# Designing a minibinder against the fimbrial chaperone StbB

This site on StbB, a fimbrial chaperone from Salmonella enterica, poses a mixed chemical problem. A binder must cover aromatic and aliphatic side chains, satisfy the backbone hydrogen bonds of an exposed strand, and accommodate nearby charges. All structures and binding outcomes here are computational predictions, not assay results.

Target sequence: MPQDRESVFWFNVLQVPPTNIGSDSGQNKMLVMLRSRIKLFYRPDGLGKPDNLAKKLQIKTVNDGSGKSGIVIVNSQPWFASLSNLNVKANGASYNLDADMIAPFSSQTWWLPGKRSLKSFSGTVTVTLVNDLGARISESYDVPHH

Starting binder, 74 residues: DNYYRIFYLTIDGREIKIIVLLDKDGRLVRLIIEVDGRIIIVDLSPYPDDDDDEFRVIIPLKDGSKLIIVIEKN

The predicted pose of the binder on its target:
């Protein structure tokens, strides 16, 4: 495993109910599944613990050439940035975007929903991260940077 | 009856065994982690406090590395 960054592993836990021949014999292609997901982060020795990870993100605005607007969040640190919430307030509207983790030394793009593109994208991005203790840490960023 | 699933993971030659105990409704009840000759048991029994969307445990390893195990509550 790389020693300069965290790695992540996923375990999907599936419970498939027993296939019963009785009333369910005509539905053998349809399965009811119970799913749980477990994440495992591996942190090599020498990385230390995250220090103000939420404050050290870089947030940029983007447009896709068709006028669709979004944000890019850049994680330049060796730890996963585990987002639990992502809110964008722009030009009088508020957007709650699907939170997702950002890998070490990586970036991720979120596009704003809607039929209208913002001609001038200005607003506030609030990120909420989950730290090693499970606490939520929020930081707000003005975009574009003022 | 409860159900269990067993996962094996190898990281840099280290064997990690994870046993997941589920109740009859498919809820996670217990996590058993075997690593570095140790057995760590984490009870996930349902308690009334559901403010958190996830459960986290930190397991220091003998070489100074760490495992951080995260279970999302559904």
């Amino acid at each position: 495993m790389p020693q300069d960054r965290e790695s992540v592993f996923w375990f999907n836990v599936l419970q498939v109910p027993p296939t019963n021949i009785g009333s369910d014999s005509g539905q053998n292609k349809m399965l009811v599944m119970l799913r749980s997901r477990i994440k495992l982060f591996y942190r090599p020795d020498g990385l230390g613990k995250p220090d103000n990870l939420a404050k050290k993100l870089q947030i940029k605005t983007v447009n896709d050439g068709s006028g669709k607007s979004g944000i890019v969040i850049v994680n330049s640190q060796p730890w996963f940035a585990s987002l639990s919430n992502l809110n964008v307030k722009a030009n009088g509207a508020s957007y709650n975007l699907d939170a997702d983790m950002i890998a070490p030394f990586s970036s991720q793009t979120w596009w704003l929903p809607g039929k209208r593109s913002l001609k001038s994208f200005s607003g506030t991005v609030t990120v909420t991260l989950v730290n090693d203790l499970g606490a939520r840490i929020s930081e707000s960023y003005d975009v574009p940077h003022h | 009856d409860n159900y269990y699933r067993i996962f094996y993971l190898t990281i840099d030659g280290r064997e990690i065994k994870i046993i997941v105990l589920l109740d009859k409704d498919g809820r996670l009840v217990r996590l058993i982690i075997e690593v570095d000759g140790r057995i760590i048991i984490v009870d996930l029994s349902p308690y009334p406090d559901d403010d958190d969307d996830e459960f986290r445990v930190i397991i220091p390893l003998k070489d100074g590395s760490k495992l951080i195990i995260v279970i999302e509550k559904n």

Initially, binder strand 6 pairs with target Lys39, Phe41 and Arg43, while strand 1 covers target Phe9, Phe11 and Val13. Every mutation is in the binder, and each mutant is compared with the baseline, the best design so far.

## 1. Asp53→Lys and Lys73→Asn

What happens when two loop positions change charge?

Result: Predicted binding is improved, and both mutations enter the baseline. Asp53 gives up a salt bridge with target Arg136, Lys53 finds no lasting partner, and position 73 has none before or after. These contacts do not explain the gain.

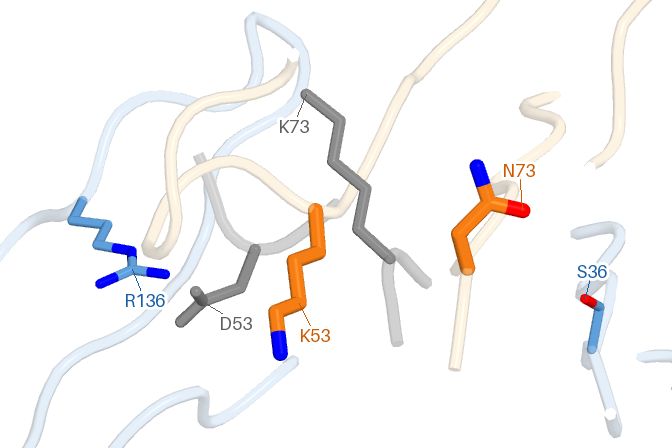
Asp53→Lys and Lys73→Asn with target Ser36 and Arg136; in close-ups, old side chains are gray, new ones orange and target residues blue. Dashes in these pictures mark polar contacts in a single prediction; only those that persist from model to model count as bonds in the text.

## 2. Leu31→Arg and Ile68→Phe

How do a charge in strand 3 and a ring in strand 6 fare?

Result: The pair is predicted to be severely damaging, and no reliable binding arrangement emerges. In the baseline, Leu31 grazes target Ile38, while Ile68 pairs with target Phe41 and lies against it and Arg43. Charge near a nonpolar patch or crowding by the ring could be responsible.

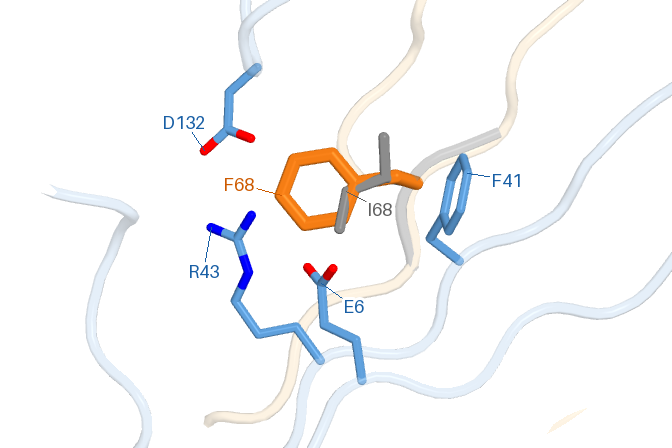
Ile68→Phe with target Glu6, Phe41, Arg43 and Asp132.

## 3. Asp25→Tyr and Asn73→His

What do aromatic rings in two loops do?

Result: Computed binding goes down sharply. Asp25 only brushed target Gln15 and Leu34, and Asn73 had no steady partner. Now Tyr25 hydrogen-bonds through its backbone to target Met1 and Gln3, and His73 meets Met1 and Phe9. The binder sits differently, so these are not additions to the old interface.

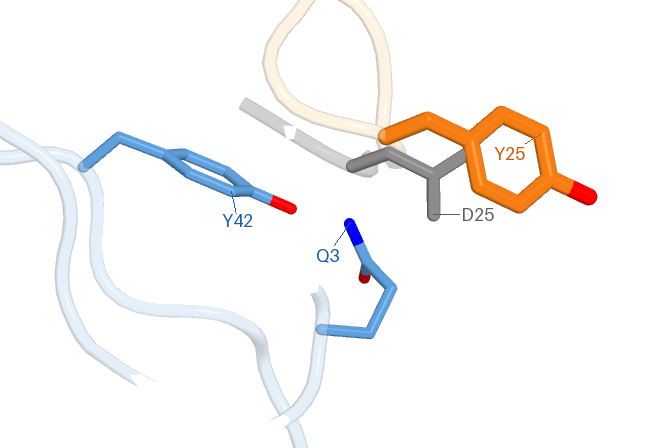
Asp25→Tyr with target Gln3 and Tyr42, the old binder laid onto the new pose.

## 4. Gly26→Ile and Lys66→Leu

Do nonpolar side chains suit this loop and strand 6?

Result: The predicted loss is large. Ile26 loses glycine's faint contact with target Gln15 and Leu34. Leu66 keeps the backbone bond to target Arg43 and rests against it, but binder Leu67 and Ile68 lose packing on target Leu40 and Arg43, respectively. The loop may need glycine's flexibility, though neither mutation is isolated.

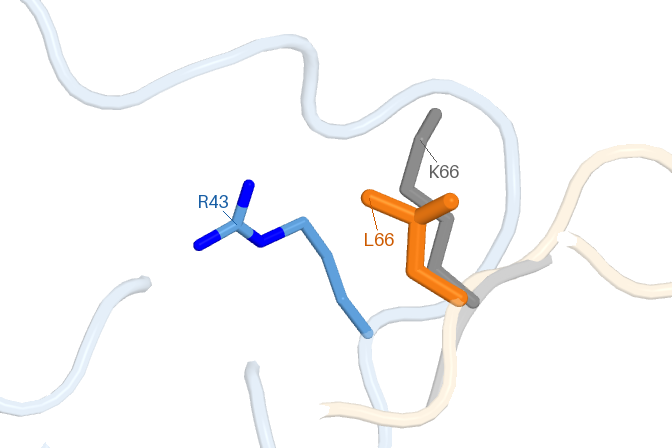
Lys66→Leu with target Arg43.

## 5. Leu28→Ile and Ile71→Val

Does reshaping aliphatic side chains in a loop and strand 6 matter?

Result: The pair is predicted to be advantageous and joins the baseline. Leu28 only grazed target Ser36, whereas Ile28 nestles against Ser36 and Ile38. Position 71 stays in faint contact with target Arg37. Binder Gly26 and Asn73 gain hydrogen bonds to target Ser36, suggesting a closer fit, though either mutation could contribute.

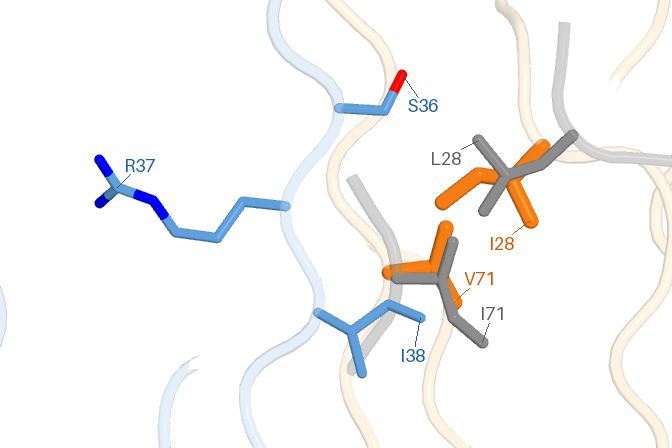
Leu28→Ile and Ile71→Val with target Ser36, Arg37 and Ile38.

## 6. Asp12→Asn and Leu21→Val

What follows from neutralizing a loop and trimming a strand 2 side chain?

Result: Predicted binding is unchanged, so the baseline stays. Like Asp12, Asn12 hydrogen-bonds to the backbone of target Met1, but it trades target Gln3 for Tyr42. The charge appears dispensable. Position 21 makes no regular contact in either form.

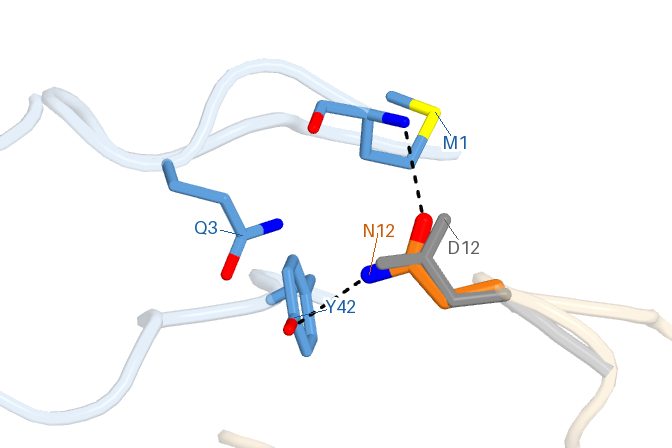
Asp12→Asn with target Met1, Gln3 and Tyr42.

## 7. Leu21→Val and Asn74→Gln

How does the same trim fare with a longer final residue?

Result: The mutant is predicted to be tolerated, but is not kept. Val21 again has no steady partner. Asn74 skimmed target Leu34, Arg35 and Ser36, while the longer Gln74 settles against Arg35 without evident benefit.

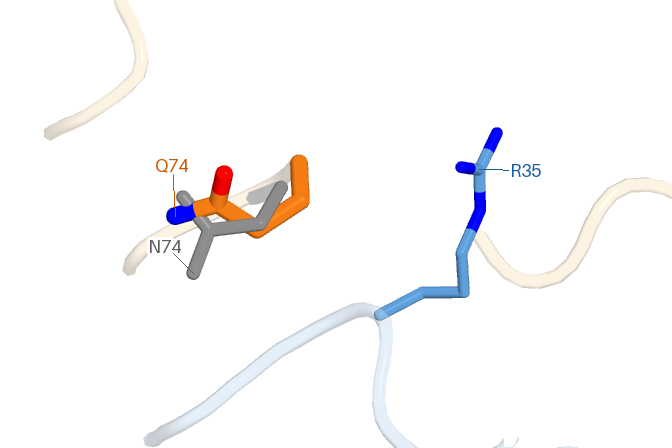
Asn74→Gln with target Arg35.

## 8. Phe7→Ile and Tyr47→Phe

What if strand 1 loses a ring and a loop loses a hydroxyl?

Result: Computed binding holds level, and the baseline stands. Phe7 covered target Phe11 and Val13; the smaller Ile7 covers only Phe11. Binder Arg5 now reaches target Val13, perhaps compensating. Position 47 has no lasting contact either way.

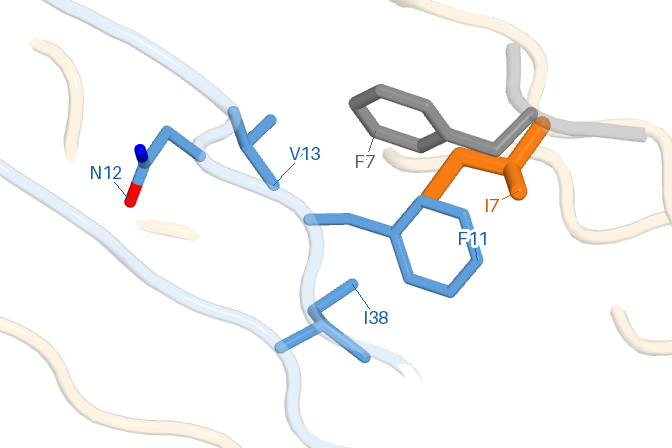
Phe7→Ile with target Phe11, Asn12, Val13 and Ile38.

## 9. Asp12→Glu and Leu22→Phe

Do larger side chains fit this loop and strand 2?

Result: There is no predicted gain or loss, and neither is adopted. Glu12 keeps the bond to target Met1 and exchanges the Gln3 bond for packing on Tyr42. Phe22 covers target Val13 as leucine did. Binder Glu72 gains a salt bridge with target Arg37, while binder Leu9 loses target Leu40, possibly offsetting it.

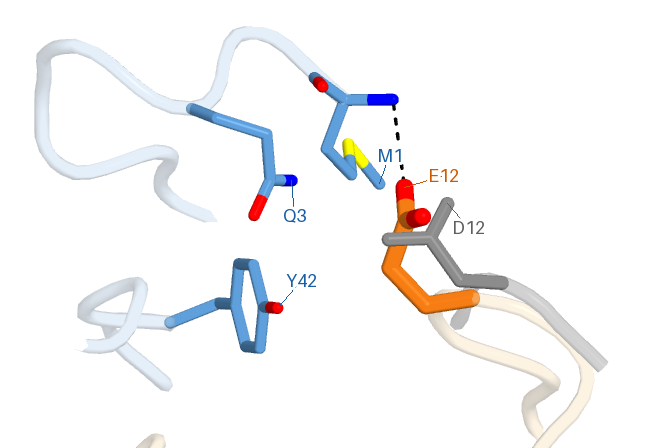
Asp12→Glu with target Met1, Gln3 and Tyr42.

## 10. Asp12→Tyr and Lys66→Ala

What comes of a loop ring and a shortened strand 6 side chain?

Result: Predicted binding is reduced. Tyr12 keeps aspartate's bonds to target Met1 and Gln3 and adds packing on Gln3 and Tyr42. Ala66 still pairs with target Arg43. However, binder Leu9 slips off target Phe9, so the ring may displace strand 1; losing lysine could also matter.

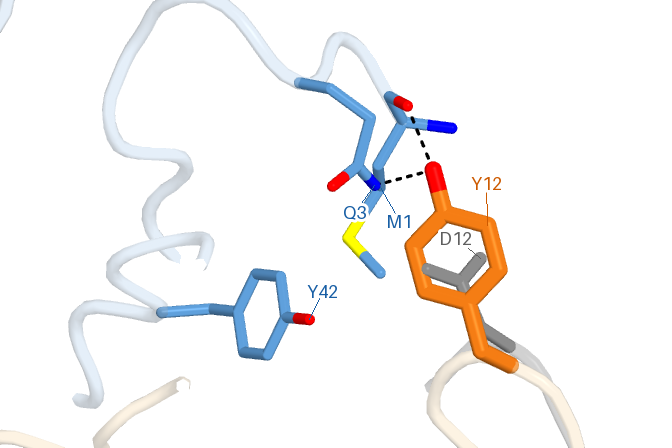
Asp12→Tyr with target Met1, Gln3 and Tyr42.

## 11. Ser65→Tyr and Ile69→Gln

How does strand 6 respond to a ring and an amide?

Result: Computed binding falls steeply, and the binder cannot be placed with confidence. Ser65 sat against target Tyr42 and Pro44, where tyrosine may be too bulky. Ile69 covered target Leu40, where a polar amide may be buried without a partner. Either could explain the loss.

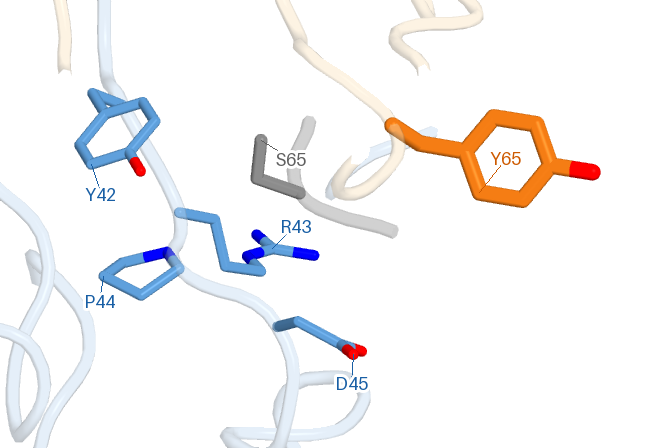
Ser65→Tyr with target Tyr42, Arg43, Pro44 and Asp45, the mutant laid onto the earlier design's pose.

## 12. Asp25→Phe and Leu31→Ile

What about a nonpolar loop residue and different branching in strand 3?

Result: Both are predicted to be tolerated together, leaving the baseline as it is. Phe25 loses aspartate's faint touch on target Leu34. Ile31 meets target Ile38 more fully than leucine, and binder Val20 and Ile28 reach target Val13. More nonpolar contact does not guarantee a predicted gain.

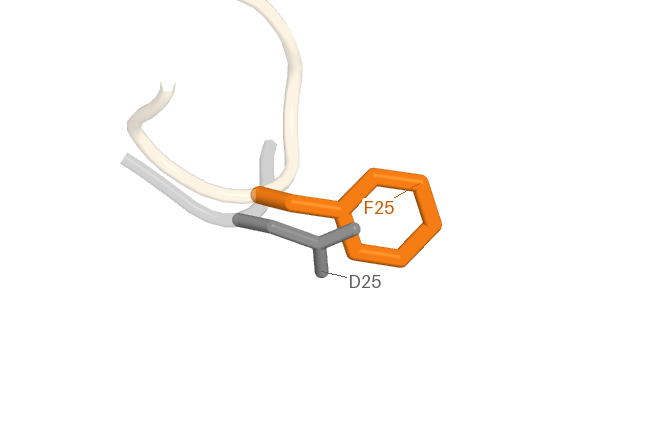
Asp25→Phe, with no target residue close enough to draw.

## 13. Asp12→Met and Val70→Asp

What if a loop loses an acid and strand 6 gains one?

Result: Predicted binding is unchanged, and the mutant is set aside. Met12 replaces hydrogen bonds with packing on target Met1 and Tyr42. Asp70 keeps the backbone bond to target Lys39 but loses valine's packing on Lys39 and Phe41. Binder Glu72 loses its Lys39 salt bridge, while binder Arg56 gains target Asn131, Asp132 and Gly134, perhaps compensating.

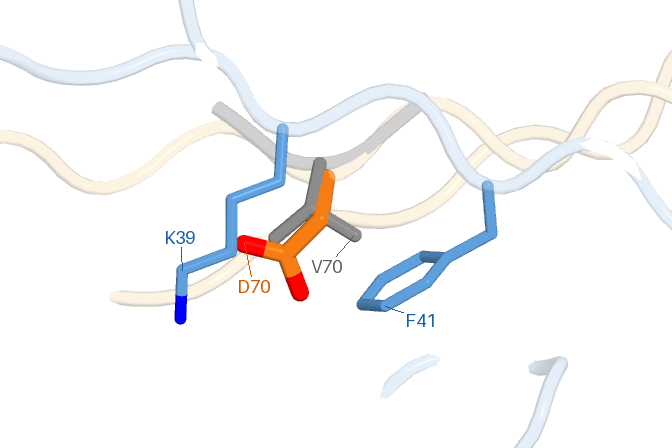
Val70→Asp with target Lys39 and Phe41.

## 14. Arg5→Val and Glu72→Asn

What does removing charges from strands 1 and 6 do?

Result: Computed binding stays about the same, as does the baseline. Position 5 only grazes target Val13 in either form. Asn72 loses the salt bridge to target Lys39 but keeps the backbone bond to Arg37, suggesting that the bridge is dispensable.

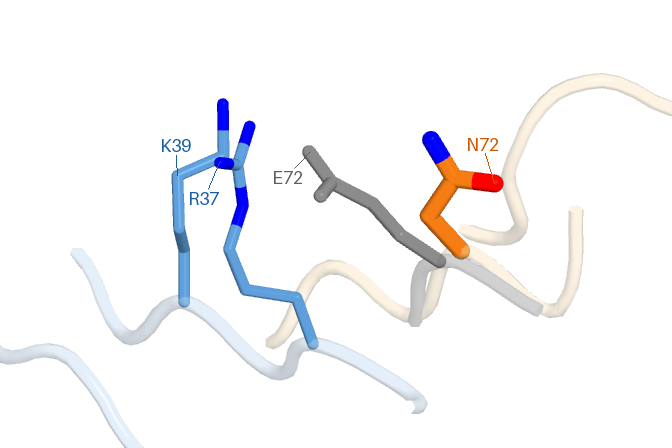
Glu72→Asn with target Arg37 and Lys39.

## 15. Arg56→Phe and Val70→Asp

How does aspartate in strand 6 fare beside a ring in strand 5?

Result: A large predicted loss follows. Phe56 lies against target Val130 and Gly134 but cannot make arginine's hydrogen bond to Ser82. Asp70 again keeps its backbone bond and loses packing. Since mutant 13 tolerates Asp70, suspicion falls on losing Arg56, alone or in combination.

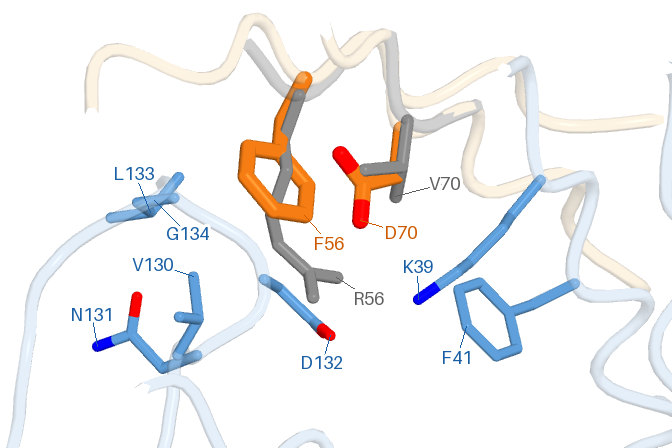
Arg56→Phe and Val70→Asp with target Lys39, Phe41, Val130 and Gly134.

## 16. Ile11→Leu and Glu72→Gln

Do close chemical relatives in strands 1 and 6 make a difference?

Result: The pair is predicted to be tolerated and is not carried forward. Leu11 still covers target Phe9 and Tyr42 and adds Met1, while binder Asp12 loses its bond to target Gln3. Gln72, like Asn72, keeps the backbone bond to target Arg37 without the Lys39 salt bridge.

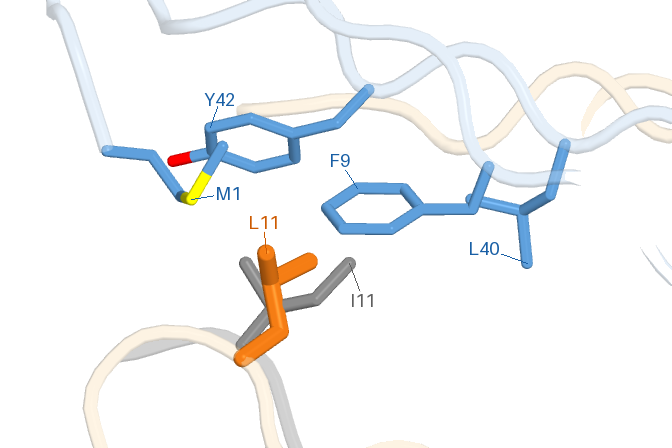
Ile11→Leu with target Met1, Phe9, Leu40 and Tyr42.

## 17. Leu9→Asn and Arg14→Glu

What do an amide in strand 1 and a charge reversal in strand 2 do?

Result: Predicted binding is greatly reduced. Leu9 spanned target Phe9, Phe11 and Leu40, but Asn9 retains only Phe11. Glu14 loses merely a glancing contact with target Tyr42. A polar group in the nonpolar cluster is the likelier cause, though it is not isolated.

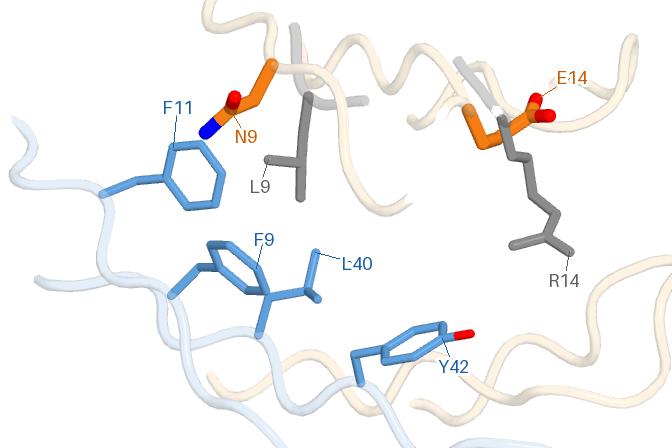
Leu9→Asn and Arg14→Glu with target Phe9, Phe11, Leu40 and Tyr42.

## 18. Lys66→Pro and Ile68→Arg

How does strand 6 respond to proline and arginine?

Result: The mutant is predicted to be severely damaging. Proline lacks an amide hydrogen, and the backbone bond to target Arg43 disappears. Binder Ser65 and Leu67 lose packing on target Tyr42. Arg68 still pairs with target Phe41 and gains salt bridges to Glu6 and Asp132, but sits near the like-charged Arg43. Frayed pairing and repulsion may outweigh those bridges.

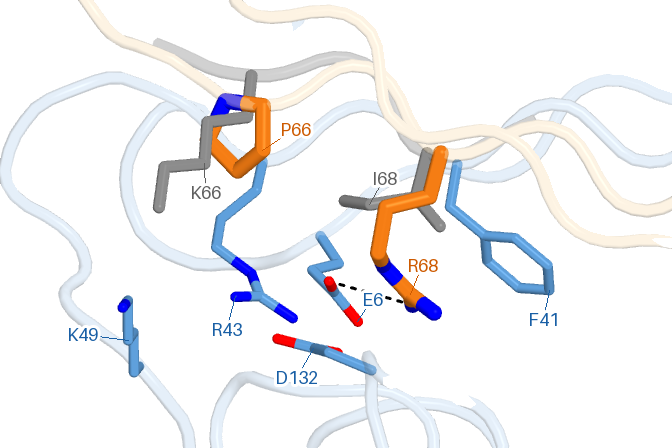
Ile68→Arg and Lys66→Pro with target Glu6, Phe41, Arg43 and Asp132.

## The best design

Mutant 5 is best overall, carrying Leu28→Ile, Asp53→Lys, Ile71→Val and Lys73→Asn. Its predicted binding is far better than the starting binder's, and its interface is modelled with confidence.

Final sequence: DNYYRIFYLTIDGREIKIIVLLDKDGRIVRLIIEVDGRIIIVDLSPYPDDDDKEFRVIIPLKDGSKLIIVVENN

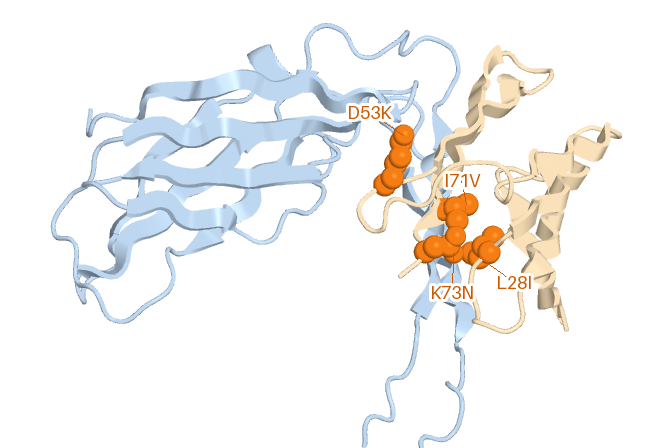
The final complex, with the target pale blue, the binder pale orange and side chains that differ from the start as orange spheres.

## What StbB wants from a binder

The predictions favor an unbroken strand, with binder positions 66, 68, 70 and 72 pairing with target Arg43, Phe41, Lys39 and Arg37. They also favor nonpolar side chains at binder 7, 9, 11, 67 and 69, covering target Phe9, Phe11, Val13, Leu40 and Tyr42, with isoleucine at 68 against Phe41.

Around this core, they favor binder Ile28 beside target Ser36 and Ile38, Gly26 and Asn73 hydrogen-bonding to Ser36, and Arg56 reaching Ser82. Binder positions 12 and 72 accept several side chains and need no charge.

Because mutations come in pairs, the cautions are inferences. The predictions argue against polar residues at binder 9 and 69, bulk at 26, 65 and 68, arginine at 31, and replacing Arg56 or Lys66, especially the latter with proline. They favor preserving strand pairing and nonpolar fit over adding salt bridges.